Target, a DUF2442 domain-containing protein from Bacteroidales: MALFLYITKTDYLGGLSVKLTFNDGVERTLDFSSFFKKNSHPQYNKYAAPALFKKFKIEGSNIVLGKNWDLMFPVEQLHTGVLL

Starting minibinder: GPPKLDQKEVIKFLMKNLSREVLAKSTIFAIDDDHIEIKIDGKSITLDRNTREVTSDDDSKLGKEIVSVLKEYVKLQ

All structures and effects described here are computed predictions rather than measurements, and real binding may differ.

## Round 1: I66V

I66V shortens a side chain in the binder's third helix, where Ile66 has no steady contact with the target. Predicted binding is essentially unchanged, and the mutation is not kept. Val66 makes no steady contact either, which probably explains why losing a methyl group matters so little.

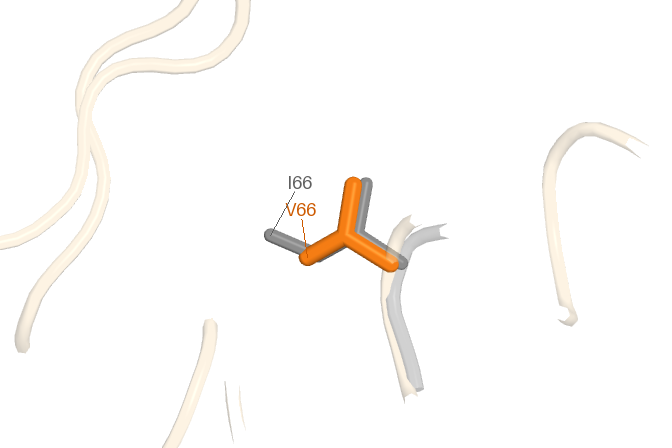
I66V, with no target residue near enough to draw; close-ups show the old side chain in gray, the new one in orange and target residues in blue. These views use one predicted model apiece and draw its polar contacts as dashes; the text follows the consensus of the predictions, so the two can differ.

## Round 2: K12I+L23Y

Binder Lys12, in the first helix, lies against target Trp69, while Leu23, in the second, rests on target Pro74 and Glu76. K12I+L23Y is predicted to destabilize the complex greatly and is discarded. Ile12 still meets Trp69, and Tyr23 hydrogen-bonds to target Asn62 and touches Met72 and Pro74. However, binder Lys8 loses target Lys67 and Asn68, and binder Met15 leaves Pro74. Either mutation could be unsettling the first helix.

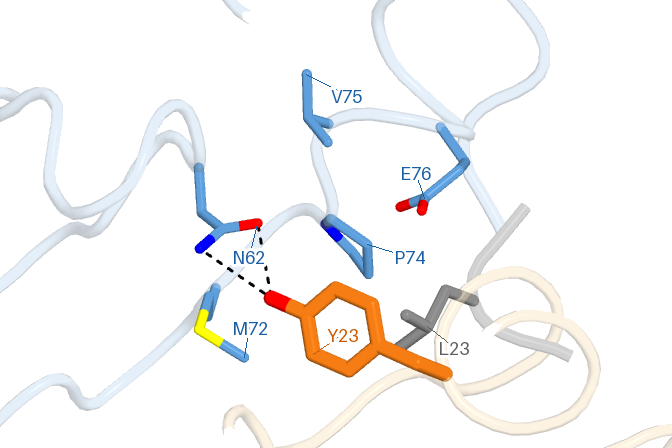
L23Y with target Asn62, Met72, Pro74, Val75 and Glu76.

## Round 3: A24S+T27A

Ala24, in the binder's second helix, touches target Glu76. Thr27, in the following loop, sits against target Phe35 and Phe73 and hydrogen-bonds to Gln77. With A24S+T27A, predicted binding is weaker, so neither is retained. Ser24 keeps the Glu76 contact, but Ala27 only grazes the target. Losing threonine's hydroxyl and methyl groups is a plausible cause, though untested alone.

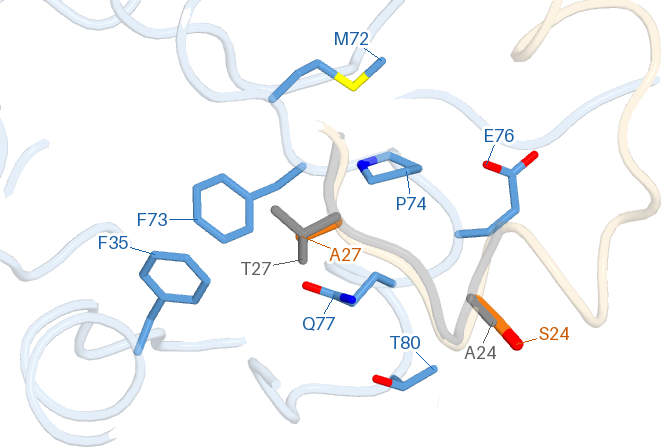
T27A and A24S with target Phe35, Met72, Phe73, Pro74, Glu76, Gln77 and Thr80.

## Round 4: S26T

S26T alters a binder loop residue whose backbone hydrogen-bonds to target Gln77. The variant is expected to bind about as well as the starting design, which stays in place. Thr26 makes the same bond, as one would anticipate for an interaction that does not use the side chain.

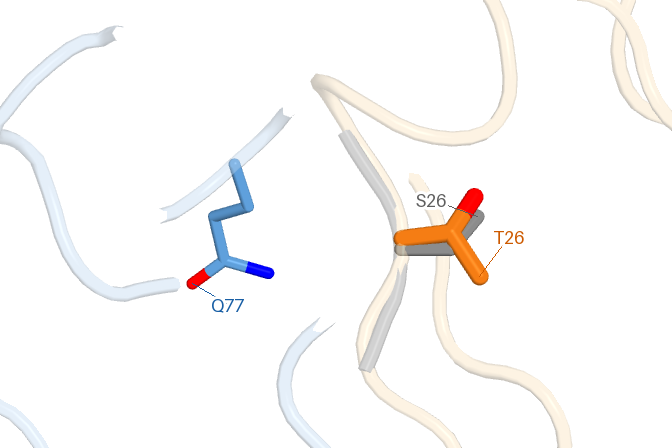
S26T beside target Gln77.

## Round 5: I11T+R20N

In the binder's first helix, Ile11 contacts target Trp69 and Met72. In the second, Arg20 hydrogen-bonds to the target's Leu3 backbone and lies along Glu76. I11T+R20N has little effect on predicted binding and is set aside. Thr11 keeps both partners, while Asn20 keeps only Glu76, suggesting that the Leu3 bond is dispensable.

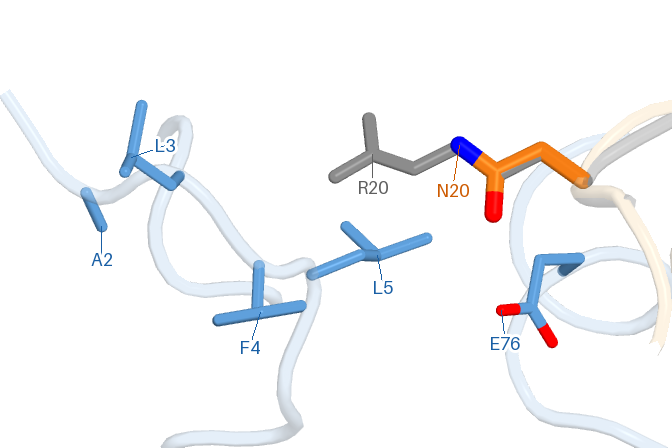
R20N with target Ala2, Leu3, Phe4, Leu5 and Glu76.

## Round 6: S26L+F29M

S26L+F29M changes the binder loop, where Ser26 bonds to target Gln77 through its backbone and Phe29 nestles against target Phe35, Tyr44 and Leu71. Predicted stability stays about level, and the pair is not adopted. Leu26 keeps the bond and adds a contact with target Pro74. Met29 reaches the same residues as phenylalanine, so an aromatic ring seems unnecessary here.

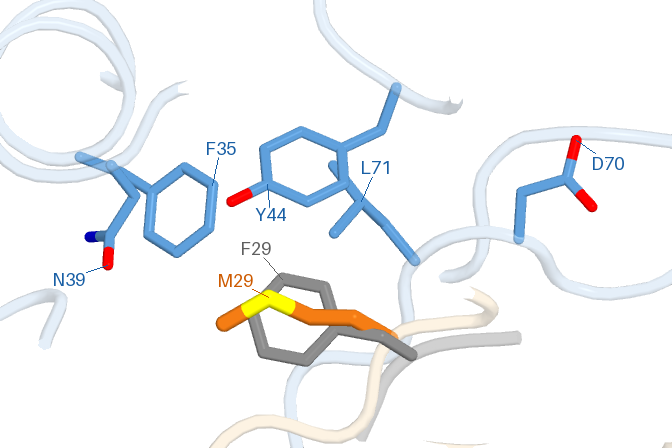
F29M with target Phe35, Asn39, Tyr44, Asp70 and Leu71.

## Round 7: Q7R+S26T

Gln7, in the binder's first helix, touches target Asn68 and hydrogen-bonds to its backbone; Ser26 has its backbone bond to target Gln77. Q7R+S26T is predicted to improve binding and becomes the best design so far. These contacts persist, and the longer, positively charged Arg7 adds a salt bridge to target Asp70. Because S26T alone was neutral, arginine is the likely source of the gain.

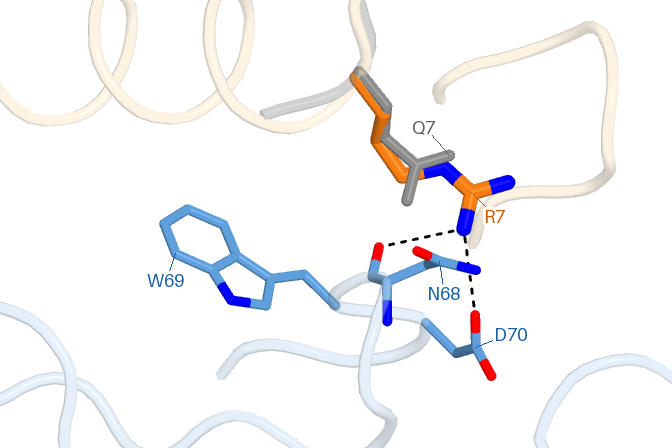
Q7R with target Asn68, Trp69 and Asp70.

## Round 8: K12L+L23W

K12L+L23W replaces binder Lys12, on target Trp69, and Leu23, on target Pro74 and Glu76. The result is expected to be a much weaker binder and is dropped. Leu12 stays on Trp69, and Trp23 lies on target Met72 and Pro74. Binder Arg20 gains a salt bridge to Glu76, but Arg7 loses its own, and Lys8 again parts from target Lys67 and Asn68. As in round 2, either a bulky ring at 23 or the loss of Lys12 could be responsible.

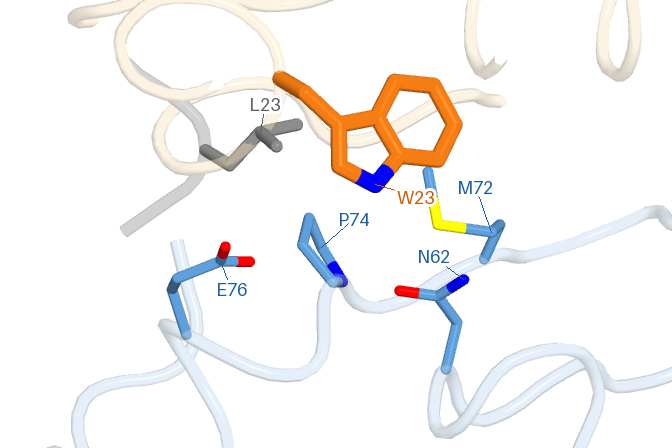
L23W with target Asn62, Met72, Pro74 and Glu76.

## Round 9: R20F+I31N

Binder Arg20 contacts target Leu3 and Glu76, while loop residue Ile31 only brushes target Gln43. R20F+I31N leaves predicted binding much as it was and is not carried forward. Phe20 rests on target Leu5 and Glu76, and Asn31 meets target His41. These new contacts apparently offer no net advantage.

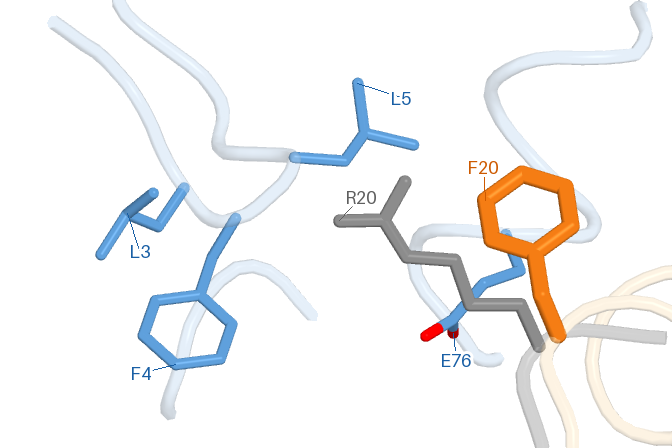
R20F with target Leu3, Phe4, Leu5 and Glu76.

## Round 10: K8L

K8L replaces a lysine in the binder's first helix that hydrogen-bonds to the target's Lys67 backbone and lies across Asn68 and Trp69. This single mutation is predicted to impair binding severely and is rejected. Leu8 touches only Trp69, and binder Lys12 loses its contact with that ring. Lysine probably suits the site because its long carbon chain covers the surface while its amino group reaches a backbone carbonyl.

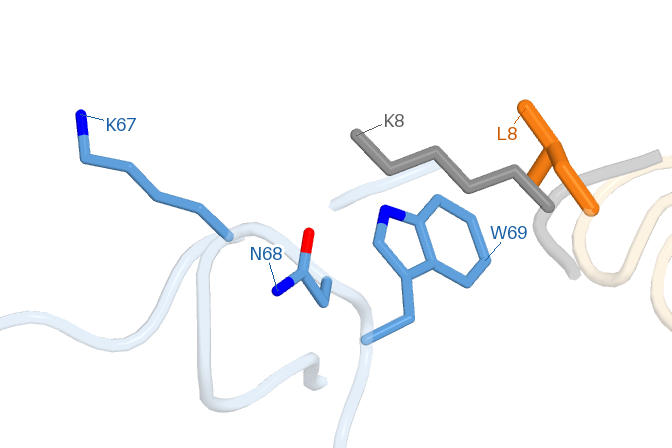
K8L with target Lys67, Asn68 and Trp69.

## Round 11: R20S

R20S shortens the binder residue that bonds to target Leu3 and leans on Glu76. No appreciable change in binding is predicted, and arginine stays. Ser20 hardly reaches Glu76 and makes no Leu3 bond, so arginine's contacts seem to contribute little.

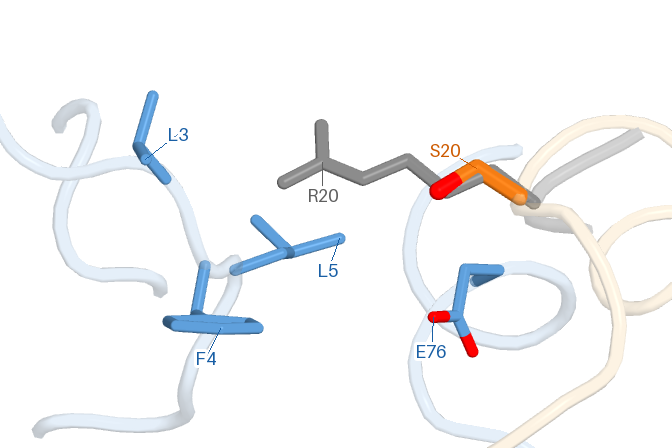
R20S with target Leu3, Phe4, Leu5 and Glu76.

## Round 12: M15L+D41A

Met15, in the binder's first helix, sits on target Met72 and Pro74; binder loop residue Asp41 has no steady target contact. M15L+D41A is predicted to stabilize the complex, and both mutations join the best design so far. Leu15 keeps methionine's partners and adds target Asn62, while binder Lys39 regains a hydrogen bond to target Asn39. Branched leucine may fit this largely nonpolar patch better, but Ala41, though it makes no steady contact, could help indirectly.

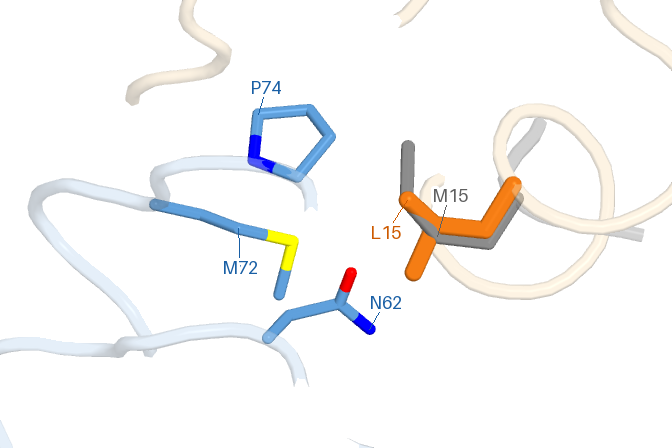
M15L with target Asn62, Met72 and Pro74.

## Round 13: R20I+K25I

R20I+K25I changes the binder's second helix, where Arg20 meets target Leu3 and Glu76, and Lys25 touches target Leu84. Predicted binding is comparable to that of the best design so far, which stands. Ile20 just skims Glu76, and Ile25 remains on Leu84. Neither position appears to need its positive charge.

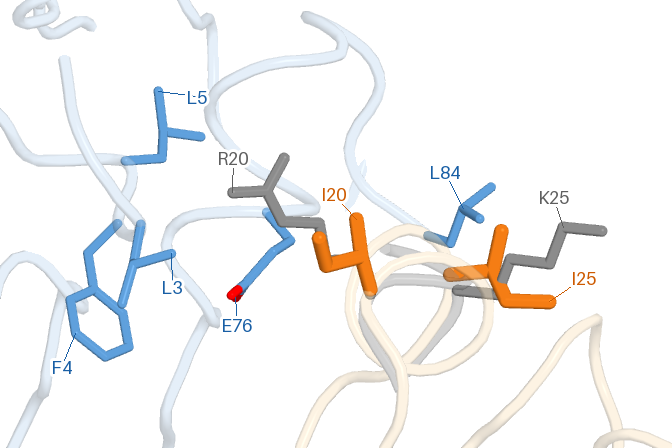
R20I and K25I with target Leu3, Phe4, Leu5, Glu76 and Leu84.

## Round 14: K8A+A24I

Binder Lys8 engages target Lys67, Asn68 and Trp69, and Ala24 touches target Glu76. K8A+A24I is expected to give a weaker binder and is not kept. Ala8 retains only Trp69. Ile24 reaches target Thr80 as well as Glu76, but binder Arg20 and Thr27 lose their hydrogen bonds to Leu3 and Gln77. Removing Lys8 is a likely cause given round 10, although the bulkier Ile24 may also matter.

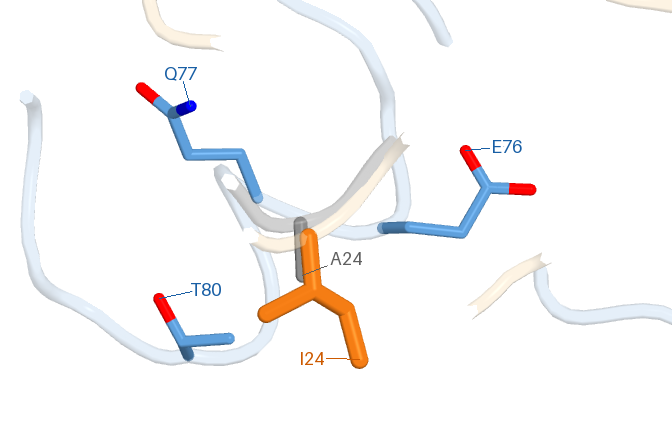
A24I with target Glu76, Gln77 and Thr80.

## Round 15: F29P

F29P places proline in the binder loop, where Phe29 now contacts target His41, Tyr44 and Leu71. Predicted binding is stronger, making this the best design so far. Pro29 touches only Tyr44, and the surrounding contacts rearrange. The backbones of binder Ala24 and Ile31 gain hydrogen bonds to target Gln77 and His41, and Thr27 meets target Leu84. Meanwhile, binder Thr27, Ile28 and Lys39 lose their bonds to Gln77, Met72 and Asn39, respectively. This exchange does not clearly explain the gain; proline may hold the loop in a favorable shape.

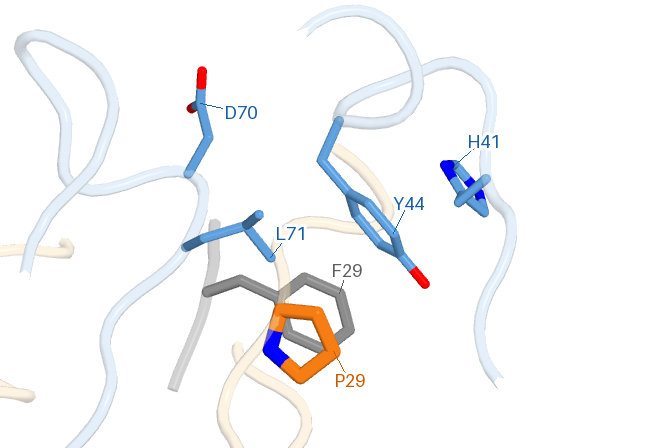
F29P with target His41, Tyr44, Asp70 and Leu71.

## Round 16: K8Y+P29V

K8Y+P29V replaces binder Lys8, which spans target Lys67 to Trp69, and Pro29, which rests on target Tyr44. The pair is predicted to impair binding and is abandoned. Tyr8 covers Asn68 and Trp69 and hydrogen-bonds to Asn68, but lacks the Lys67 bond. Val29 still touches Tyr44, yet the loop partly reverts to its earlier contacts. Both mutations may contribute, since each removes a residue favored when tested alone.

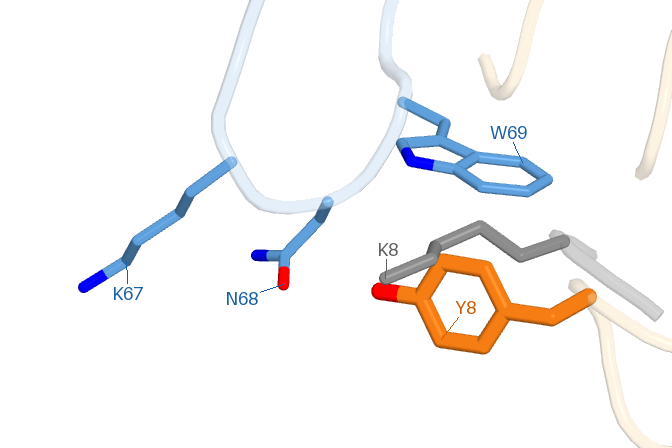
K8Y with target Lys67, Asn68 and Trp69.

## Round 17: I11V+A30D

Binder Ile11 lies on target Trp69 and Met72, while loop residue Ala30 sits against target Asp70, joined by a backbone-to-backbone hydrogen bond. I11V+A30D is predicted to destabilize the complex, so both are left behind. Val11 no longer reaches Met72. Asp30 keeps the bond and adds a backbone bond to target Gln43, but brings a negative charge close to Asp70. Repulsion, reduced packing or both could account for the result.

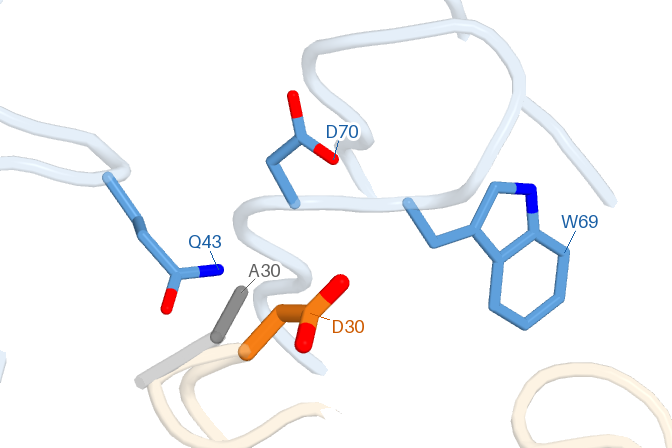
A30D with target Gln43, Trp69 and Asp70.

## Round 18: K12P+I31N

Binder Lys12 lies against target Trp69, and Ile31 now touches target His41 and bonds to it through its backbone. With K12P+I31N, predicted binding is far weaker, and neither mutation is retained. Pro12 scarcely meets Trp69, Asn31 only grazes His41 and Gln43, and binder Lys8 loses target Asn68. Proline probably distorts the first helix. I31N was tolerated in round 9, but that preceded the loop's rearrangement, so it may share the blame.

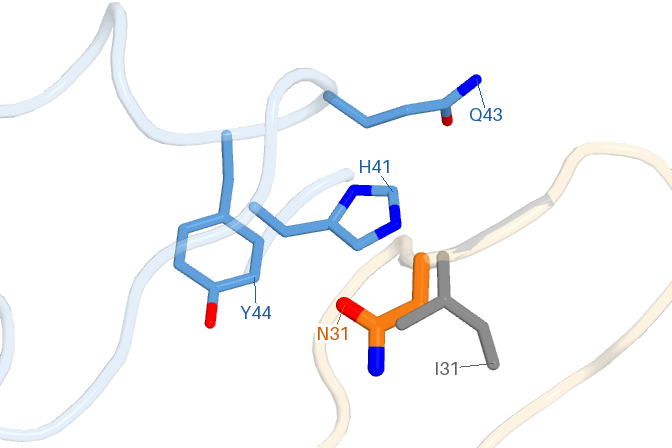
I31N with target His41, Gln43 and Tyr44.

## What the target wants from a binder

The best design overall comes from round 15 and carries Q7R+M15L+S26T+F29P+D41A. It is expected to be a much stronger binder than the starting design, and its interface is modelled with confidence.

Final sequence: GPPKLDRKEVIKFLLKNLSREVLAKTTIPAIDDDHIEIKIAGKSITLDRNTREVTSDDDSKLGKEIVSVLKEYVKLQ

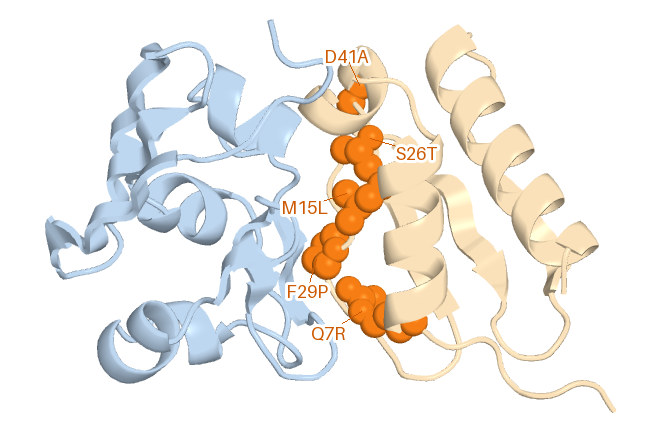
The final complex, with the target in pale blue, the binder in pale orange and side chains that differ from the start as orange spheres.

The predictions favor long, positively charged side chains where the binder's first helix meets target Lys67 to Asp70. Lys8 is the clearest case: every replacement loses the Lys67 backbone bond and comes with weaker predicted binding. Arginine is favored at 7, although in the final model it bonds to the Asn68 and Trp69 backbones without the earlier salt bridge. Lys12 is worth keeping on Trp69, though it was never mutated alone.

Medium-sized aliphatic residues, binder Ile11, Leu15 and Leu23, suit the target surface formed by Trp69, Met72 and Pro74. In the binder loop, the predictions favor Pro29 against target Tyr44, with Thr27 and Ile31 retained and the backbones of Ala24, Thr26, Ala30 and Ile31 free to bond to target Gln77, Asp70 and His41. Binder positions 20 and 26 tolerate varied side chains.

On the evidence of paired mutations, the predictions also argue against large aromatics at binder position 23, proline at 12, alanine at 27 and a negative charge at 30, beside target Asp70.